# Mutating a minibinder against a helix-turn-helix regulator

The target was a helix-turn-helix transcriptional regulator from Hyphomicrobiales.

Target sequence: MLYGALTAIQEDGASLRRDEALAVLADSLLREHPLETLPAVPAAIRLVQEVIDDDPTAPVTLAELARASGLSRFQVVRGFSHAFGLTPHAYLVQRRIDLARQLITGGAALADAALDSGFADQSHVTRHFVRRFGFPPGALSAVAI

Starting minibinder, 67 residues: LSFAALAAFLGPRGYRRLRRFLARRLIRYLYSLPDNPPPEELAEVNSLVEAMWEIEEAAAEAEEEEE

The predicted pose of the binder on its target:
């Protein structure tokens, strides 16, 4: 459902299908339906998600995700991307940014939040944070104070 | 033709753009494959997704924001 909606959006030449897909997506979100409860996520792919969610700062490899799930590396990337709309690596980065947000909201200095969320430095956190949330992490620190 | 040769030719900015383009293309290619490809094809596609992971990891460490 969600993946089909994203595919329809990418196919710009079918605006009627895009509008229908957006309506279906919006209805799904407005029903206050947690995305993590979608029945379409295979058990093996949920194991991949759990490995990443357990510790996003860990140096996880694709081979490790494949072993943990019992899938080939190809099946991990395809199945995870199908279920979540992101590659496993992009999901890992997203979890690290979410952790950085929690640390900054809790009062951590931006440089400390960057290291504690698994990024090399503050500028990496800032770039990914703006991409994900649409505003710099400094704006969040100002609110938290 | 290897990713390393392309990266050296393109420079850091060109390499990041190529990486994003290839990642999107690779995902669409993966969706076109059967669930259990023949062993030789599986080995090739496993190497491709491994290379994609390595490229994504390198980009996450060195990426510069353009917007």
């Amino acid at each position: 459902m969600l993946y089909g909606a994203l595919t329809a959006i990418q196919e710009d030449g079918a605006s009627l299908r895009r509008d229908e897909a957006l309506a279906v997506l919006a209805d799904s979100l407005l029903r206050e339906h947690p995305l993590e409860t979608l029945p379409a996520v295979p058990a093996a792919i949920r194991l991949v998600q759990e490995v990443i969610d357990d510790d996003p700062t860990a140096p996880v490899t694709l081979a490790e995700l494949a072993r943990a799930s019992g899938l080939s590396r190809f099946q991990v990337v395809r199945g995870f991307s199908h279920a979540f709309g992101l590659t496993p690596h992009a999901y890992l980065v997203q979890r690290r940014i979410d952790l950085a947000r929690q640390l900054i909201t809790g009062g951590a200095a931006l440089a400390d939040a960057a290291l504690d969320s698994g990024f090399a430095d503050q500028s990496h956190v800032t770039r990914h944070f703006v991409r994900r949330f649409g505003f710099p992490p400094g704006a969040l620190s100002a609110v938290a104070i | 033709l290897s990713f390393a040769a392309l990266a050296a030719f393109l420079g850091p900015r060109g390499y990041r753009r190529l990486r994003r383009f290839l990642a999107r293309r690779l995902i669409r290619y993966l969706y076109s494959l059967p669930d259990n490809p023949p062993p030789e094809e599986l080995a090739e596609v496993n190497s491709l997704v491994e290379a994609m992971w390595e490229i994504e990891e390198a980009a996450a460490e060195a990426e510069e924001e353009e917007e």

Nothing was tested at the bench; all structures and effects on binding are a model's predictions.

## The C-terminal end

With E67Q, the first mutant was predicted to bind about as well as the template, meaning the best design so far. Neither side chain held a steady contact from this terminal position. The pose shifted and binder Glu63 lost its salt bridge to target Arg131, apparently at little cost.

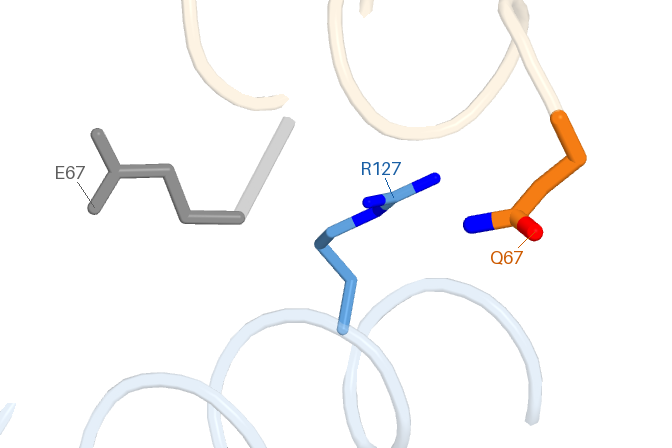
E67Q near target Arg127, with the old binder overlaid on the new pose (close-ups show old side chains gray, new ones orange and target residues blue). In every panel, a dashed line is a polar contact in that particular model; a bond that most other predictions lack is treated as absent in the text.

The binder was next altered by E56V+A60K+E65Q, and its predicted grip loosened. The mutant could not be placed reliably. In the template's third helix, Glu56 had hydrogen-bonded to target Thr87 and rested against His89, Ala60 had grazed target His128, and Glu65 had no steady partner. Valine cannot make that hydrogen bond, though the mutations cannot be judged separately.

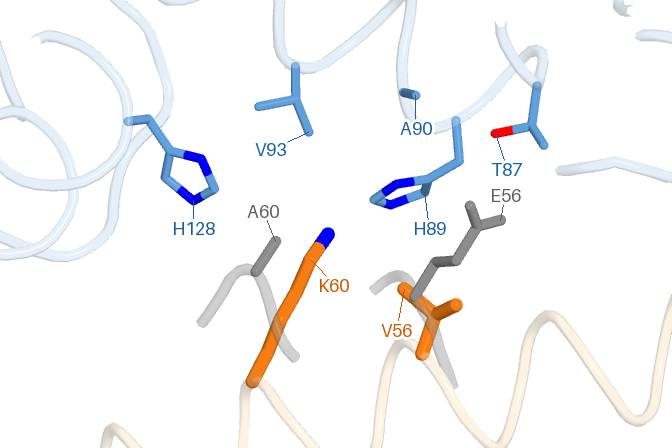
E56V and A60K overlaid on the earlier pose, with target Thr87, His89 and His128.

When A60E was made alone, predicted recognition continued essentially unaltered. The longer glutamate reached toward target His89, Val93, Arg96, His124 and His128, but only brushed them. Binder Glu63 again lost its bridge to target Arg131 as the pose moved, and the template stayed.

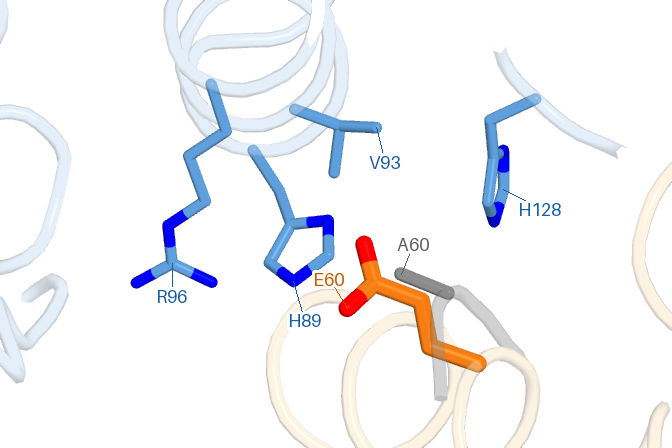
A60E with target His89, Val93, Arg96 and His128, the old binder overlaid on the new pose.

## Helices 2 and 3 around target Phe74

The thing to know about Y31N+E50F+E64V is that it weakened the predicted interaction. No dependable pose emerged. Binder Tyr31, in helix 2, had lain against target Arg78 and His82 and hydrogen-bonded to the latter's backbone. In helix 3, Glu50 had touched target Leu62 and paired with Arg73, while Glu64 skimmed target Arg127. Removing acids beside arginines plausibly hurt, but no single mutation can be blamed.

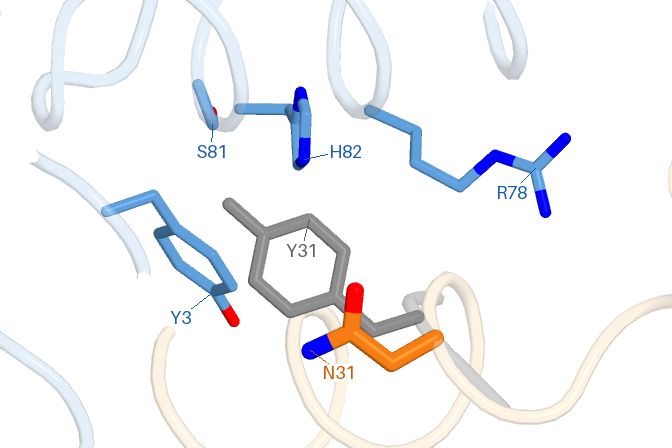
Y31N overlaid on the earlier pose, with target Arg78, Ser81 and His82.

With V49I, the template remained the better predicted binder. Its Val49, in helix 3, sat among target Leu62, Arg73, Phe74 and Val77. Isoleucine adds only one carbon, yet the mutant's placement became uncertain, suggesting little spare room there.

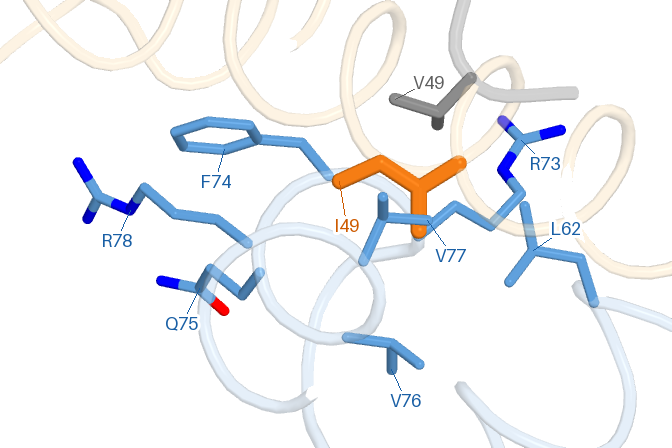
V49I overlaid on the earlier pose, with target Leu62, Arg73, Phe74 and Val77.

L30V loosened the modelled grip. Binder Leu30, in helix 2, had covered target Phe74, Val77 and Arg78, with a backbone hydrogen bond to Arg78. The mutant found no reliable pose. Valine is shorter and branches at the beta carbon, which may suit both this surface and the helix poorly.

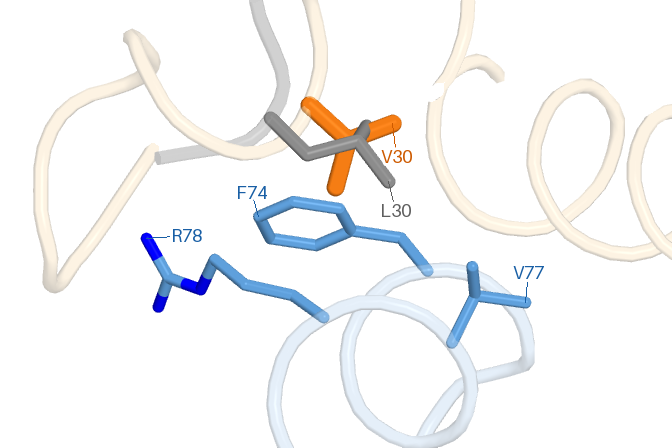
L30V overlaid on the earlier pose, with target Phe74, Val77 and Arg78.

With A23F, predicted recognition improved, and this mutant became the template. Neither residue at this helix 2 position touched the target steadily. The binder even lost Leu30's hydrogen bond to target Arg78 and Met52's contact with target Thr87, so the contacts do not explain the gain.

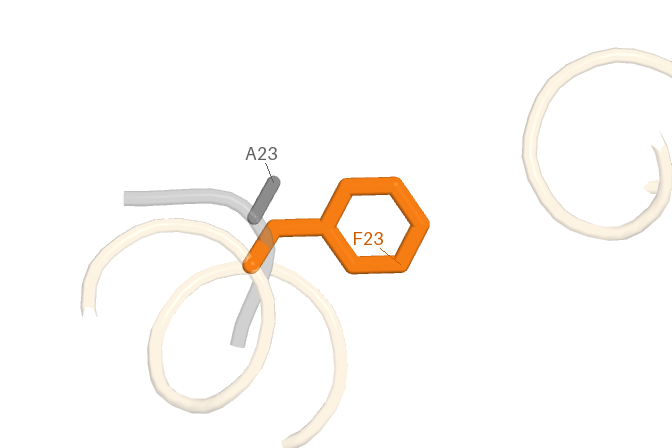
A23F, with the old binder overlaid on the new pose and no target residue near enough to draw.

V45M weakened the computed interaction. Methionine, like valine, met target Phe74 from helix 3. The binder also gained a backbone hydrogen bond from Pro34 to target Arg78 and a salt bridge from Glu64 to target Arg127, yet fared worse. Perhaps the longer side chain was awkward to accommodate beside the ring.

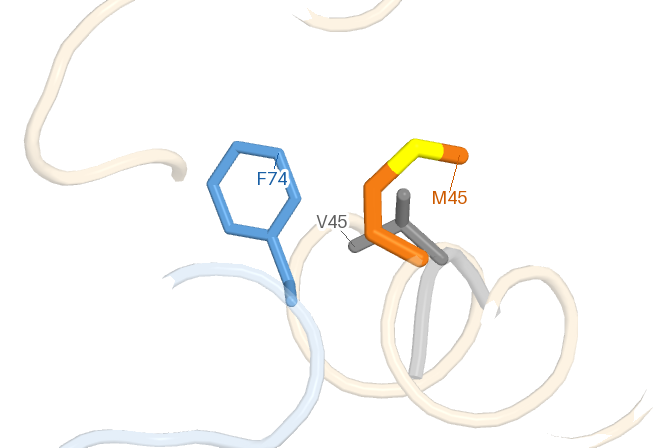
V45M beside target Phe74.

Against I27V, the template was again predicted to be the better binder. Its Ile27, in helix 2, had lightly touched target Val77, Ser81 and Thr87, whereas valine kept no steady contact. The shifted pose brought binder Phe23 onto target Thr87 and restored Leu30's hydrogen bond, but the lost reach may have mattered more.

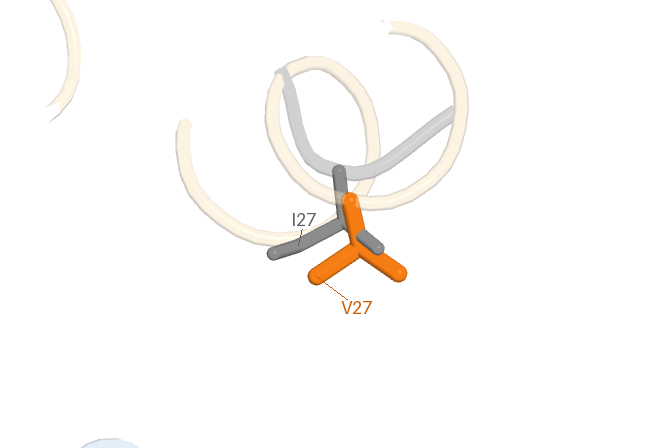
I27V, with the old binder overlaid on the new pose and no target residue near enough to draw.

The binder was then altered by L30I, which loosened its predicted grip. The pose moved, and isoleucine kept target Phe74 and Arg78 but lost Val77. Since it is the same size as leucine, shape seems the likelier problem: like valine, it branches next to the backbone.

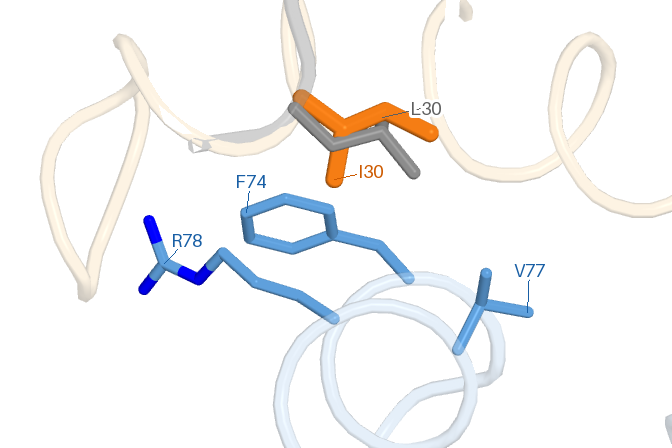
L30I with target Phe74, Val77 and Arg78.

## Helix 3 beside target His124 and Phe74

With A62E, recognition was predicted to continue much as before. Alanine had grazed target His124, and glutamate added only a glancing contact with Arg127, without a salt bridge. In the shifted pose, binder Leu30 regained its hydrogen bond to target Arg78 while Glu64 lost a backbone one to target Arg127. The template was retained.

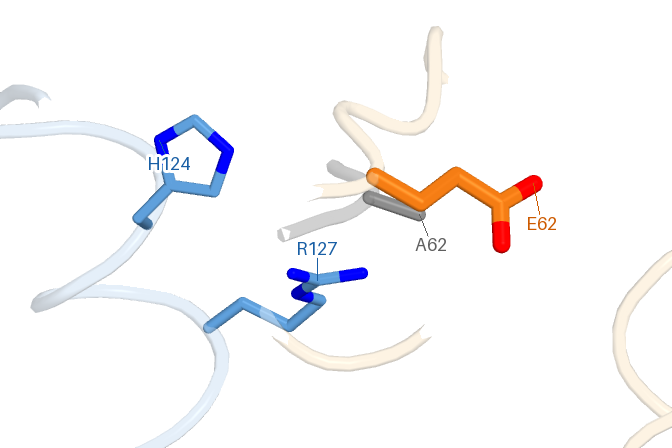
A62E with target His124 and Arg127.

The thing to know about V45A is that it strengthened the predicted interaction, and it was carried forward. Alanine still touched target Phe74. As the pose adjusted, binder Met52 settled against target Val77 and Thr87, and Leu30 recovered its hydrogen bond to target Arg78. Alanine outdid valine and valine outdid methionine, so less bulk here probably let the helix seat better.

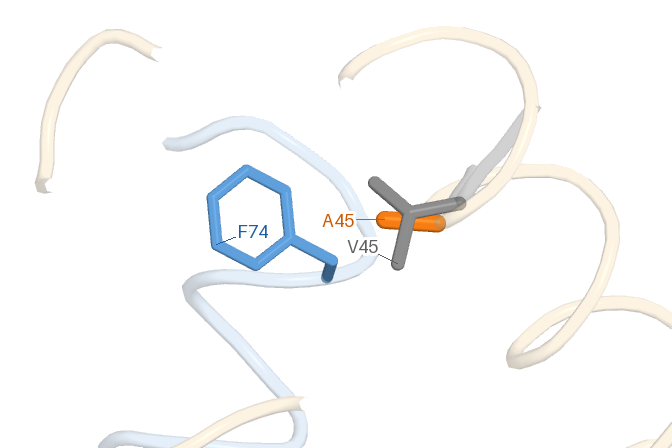
V45A beside target Phe74, the old binder overlaid on the new pose.

With E61K, the template was roughly matched in predicted binding and stayed in place. Glutamate had skimmed target His124 and Arg127; the lysine residue made a backbone hydrogen bond with His124. The pose shifted, bringing binder Glu66 against target Arg127, while Glu63 lost its bonds to Arg127 and target Arg131. These changes appear to have offset one another.

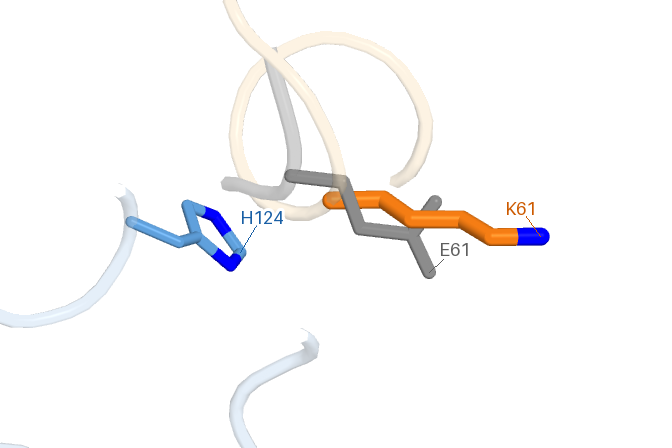
E61K beside target His124, the old binder overlaid on the new pose.

## The polar edges and the core between them

The binder was altered by Y31D+A60E+E64A, and its predicted grip tightened, making this the new template. Tyr31 had touched target Leu35, Arg78 and His82; aspartate gave up that packing and simply hydrogen-bonded to His82. Where Ala60 had made only faint contacts, Glu60 lay against target Val93 and hydrogen-bonded to His124 and His128, a natural pairing of carboxylate and histidine. Ala64 kept Glu64's contact with target His124 but not its backbone bond to Arg127.

In the new pose, binder Phe23 reached target Ser81 and Thr87 and Glu50 met target Leu62, while Met52 left target Val77 and Thr87. A60E alone had been neutral on an earlier template, so the credit belongs to the combination.

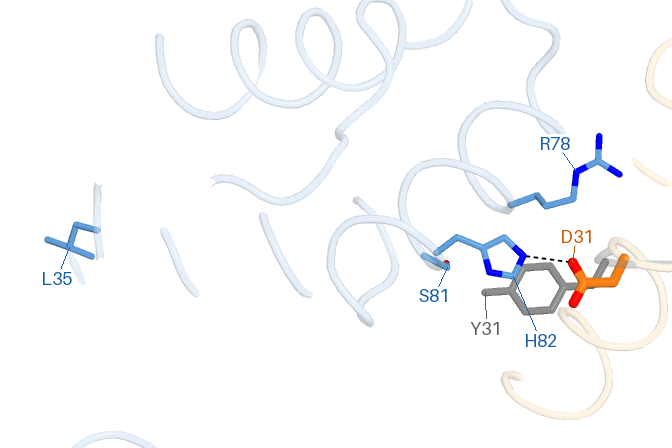
Y31D with target Leu35, Arg78, Ser81 and His82.

When G14R+N46D+V49A+E67Q was made, predicted recognition improved, and the whole set was kept. Binder Asp46 preserved asparagine's hydrogen bonds to the backbone of target Arg73 and Phe74 and added a salt bridge to Arg73. Ala49 still touched target Arg73, Phe74 and Val77, though no longer Leu62. Arg14, in helix 2, had no steady partner, like the glycine before it, and Gln67 lost a faint contact with target Arg127.

Binder Met52 and Trp53 gained target Val77 and Leu92 respectively as the pose moved, while Phe23 left target Ser81 and Glu56 stopped packing against target Thr87. The new charge pair and reduced bulk are plausible causes, but neither was isolated.

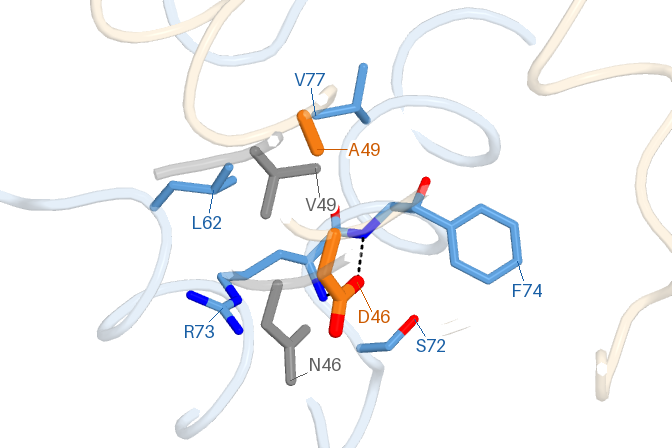
V49A and N46D with target Leu62, Ser72, Arg73, Phe74 and Val77.

R16Y+D31Q+W53L+A64Q greatly weakened the predicted interaction. Binder Trp53, in helix 3, had spanned target Val60, Thr61, Leu62, Leu65, Pro88, His89 and Leu92; leucine reached only His89. Gln31 traded the hydrogen bond to target His82 for contact with Arg78. Tyr16 removed a like-charge contact with target Arg131 and found no replacement, and Gln64 added a hydrogen bond to target His124.

Binder Glu60 gained a hydrogen bond to target His89, but Glu57 lost its hold on that residue, and Ala49 left target Arg73. Vacating the largely hydrophobic pocket around the tryptophan is the likeliest cause, although W53L was never tried alone.

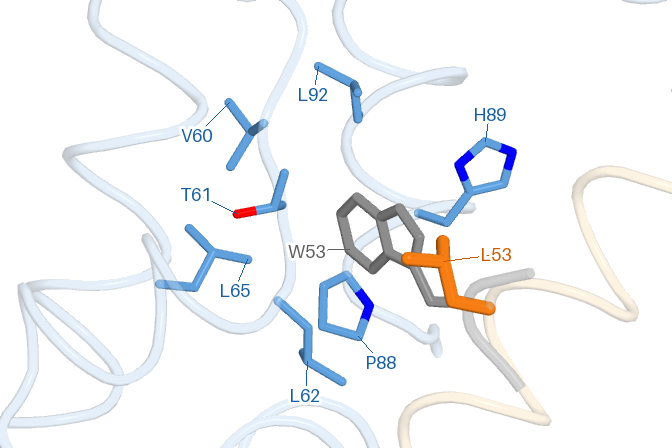
W53L with target Val60, Thr61, Leu62, Leu65, Pro88, His89 and Leu92.

## The end of helix 2

With L30Y, the template was about matched in predicted binding and was retained. Tyrosine kept leucine's contacts with target Phe74, Val77 and Arg78, including the backbone hydrogen bond. The pose shifted: binder Leu42 and Ala49 left target Phe74 and Met52 left Val77, while Phe23 regained target Ser81 and Glu56 regained Thr87. Like leucine, tyrosine branches further out than valine or isoleucine, which may explain why it was tolerated.

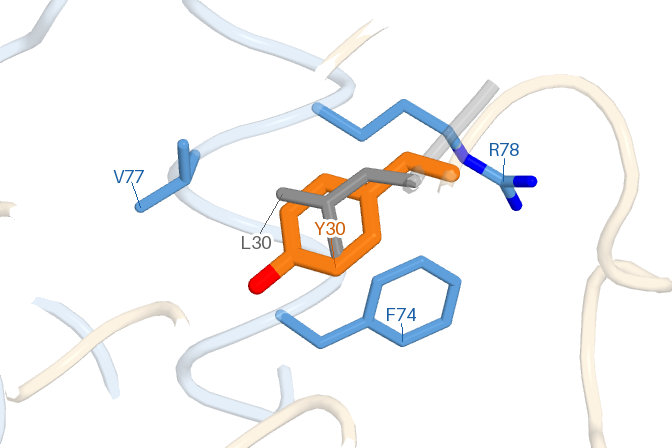
L30Y with target Phe74, Val77 and Arg78.

The binder was altered by D31S, and its predicted grip stayed about as it was, so the template stood. In a shifted pose, serine lost the hydrogen bond to target His82 and merely brushed Arg78. That bond therefore seemed dispensable.

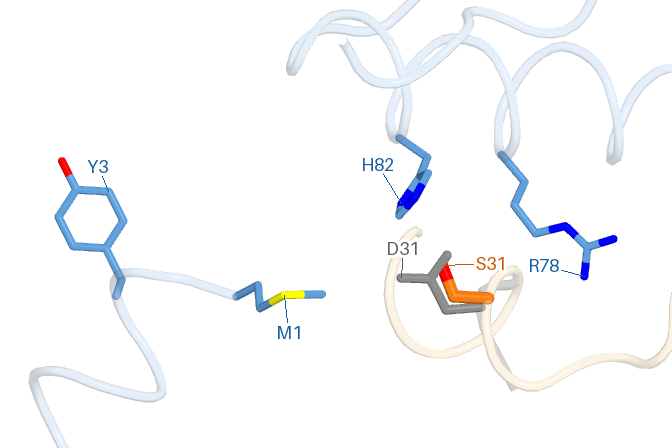
D31S with target Met1, Tyr3, Arg78 and His82.

## What the target wants from a binder

The best design carried G14R+A23F+Y31D+V45A+N46D+V49A+A60E+E64A+E67Q. It was predicted to bind far better than the start, with a confidently modelled interface.

Final sequence: LSFAALAAFLGPRRYRRLRRFLFRRLIRYLDSLPDNPPPEELAEADSLAEAMWEIEEAAEEAEAEEQ

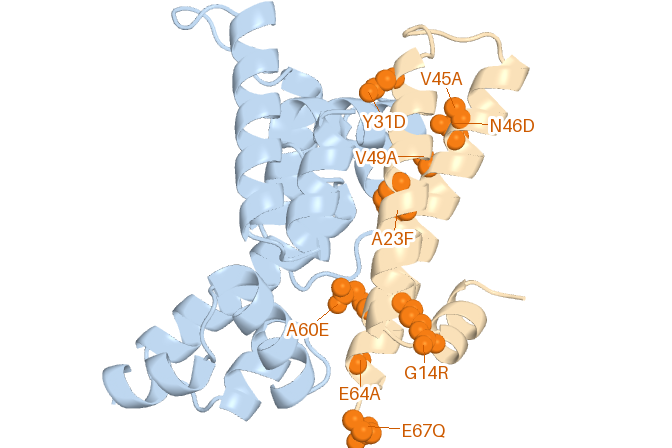
The final complex, target pale blue and binder pale orange, with side chains that differ from the start as orange spheres.

The predictions favored a close hydrophobic fit around target Phe74 and Val77. That meant leucine or tyrosine at binder position 30, alanine at 45, and a small residue at 49, although alanine there was tried only in combination. Binder Leu33, Pro37 and Leu42 completed the cover over Phe74, and Trp53 filled the neighboring pocket lined by target Leu62, Leu65, Pro88 and Leu92. Binder Ile27 and Phe23 were also preferred over smaller residues, though the contacts left the reasons uncertain.

Around this core, the favored design set acids against the target's arginines and polar groups. Binder Asp46 and Glu50 paired with target Arg73, and Asp35 with target Arg78. Binder Glu56, Glu57 and Glu60 bonded to target Thr87, His89 and the His124/His128 pair respectively, while Glu63 and Glu66 met the target's Arg127/Arg131 patch. None of these acids was shown to help on its own, and binder positions 31, 61, 62 and 67 tolerated substitution.

The predictions argued against beta-branched residues at binder position 30, added bulk at 45 or 49, and shortening Ile27. Less certainly, they also argued against shrinking Trp53 or replacing Glu50 or Glu56 with hydrophobic side chains.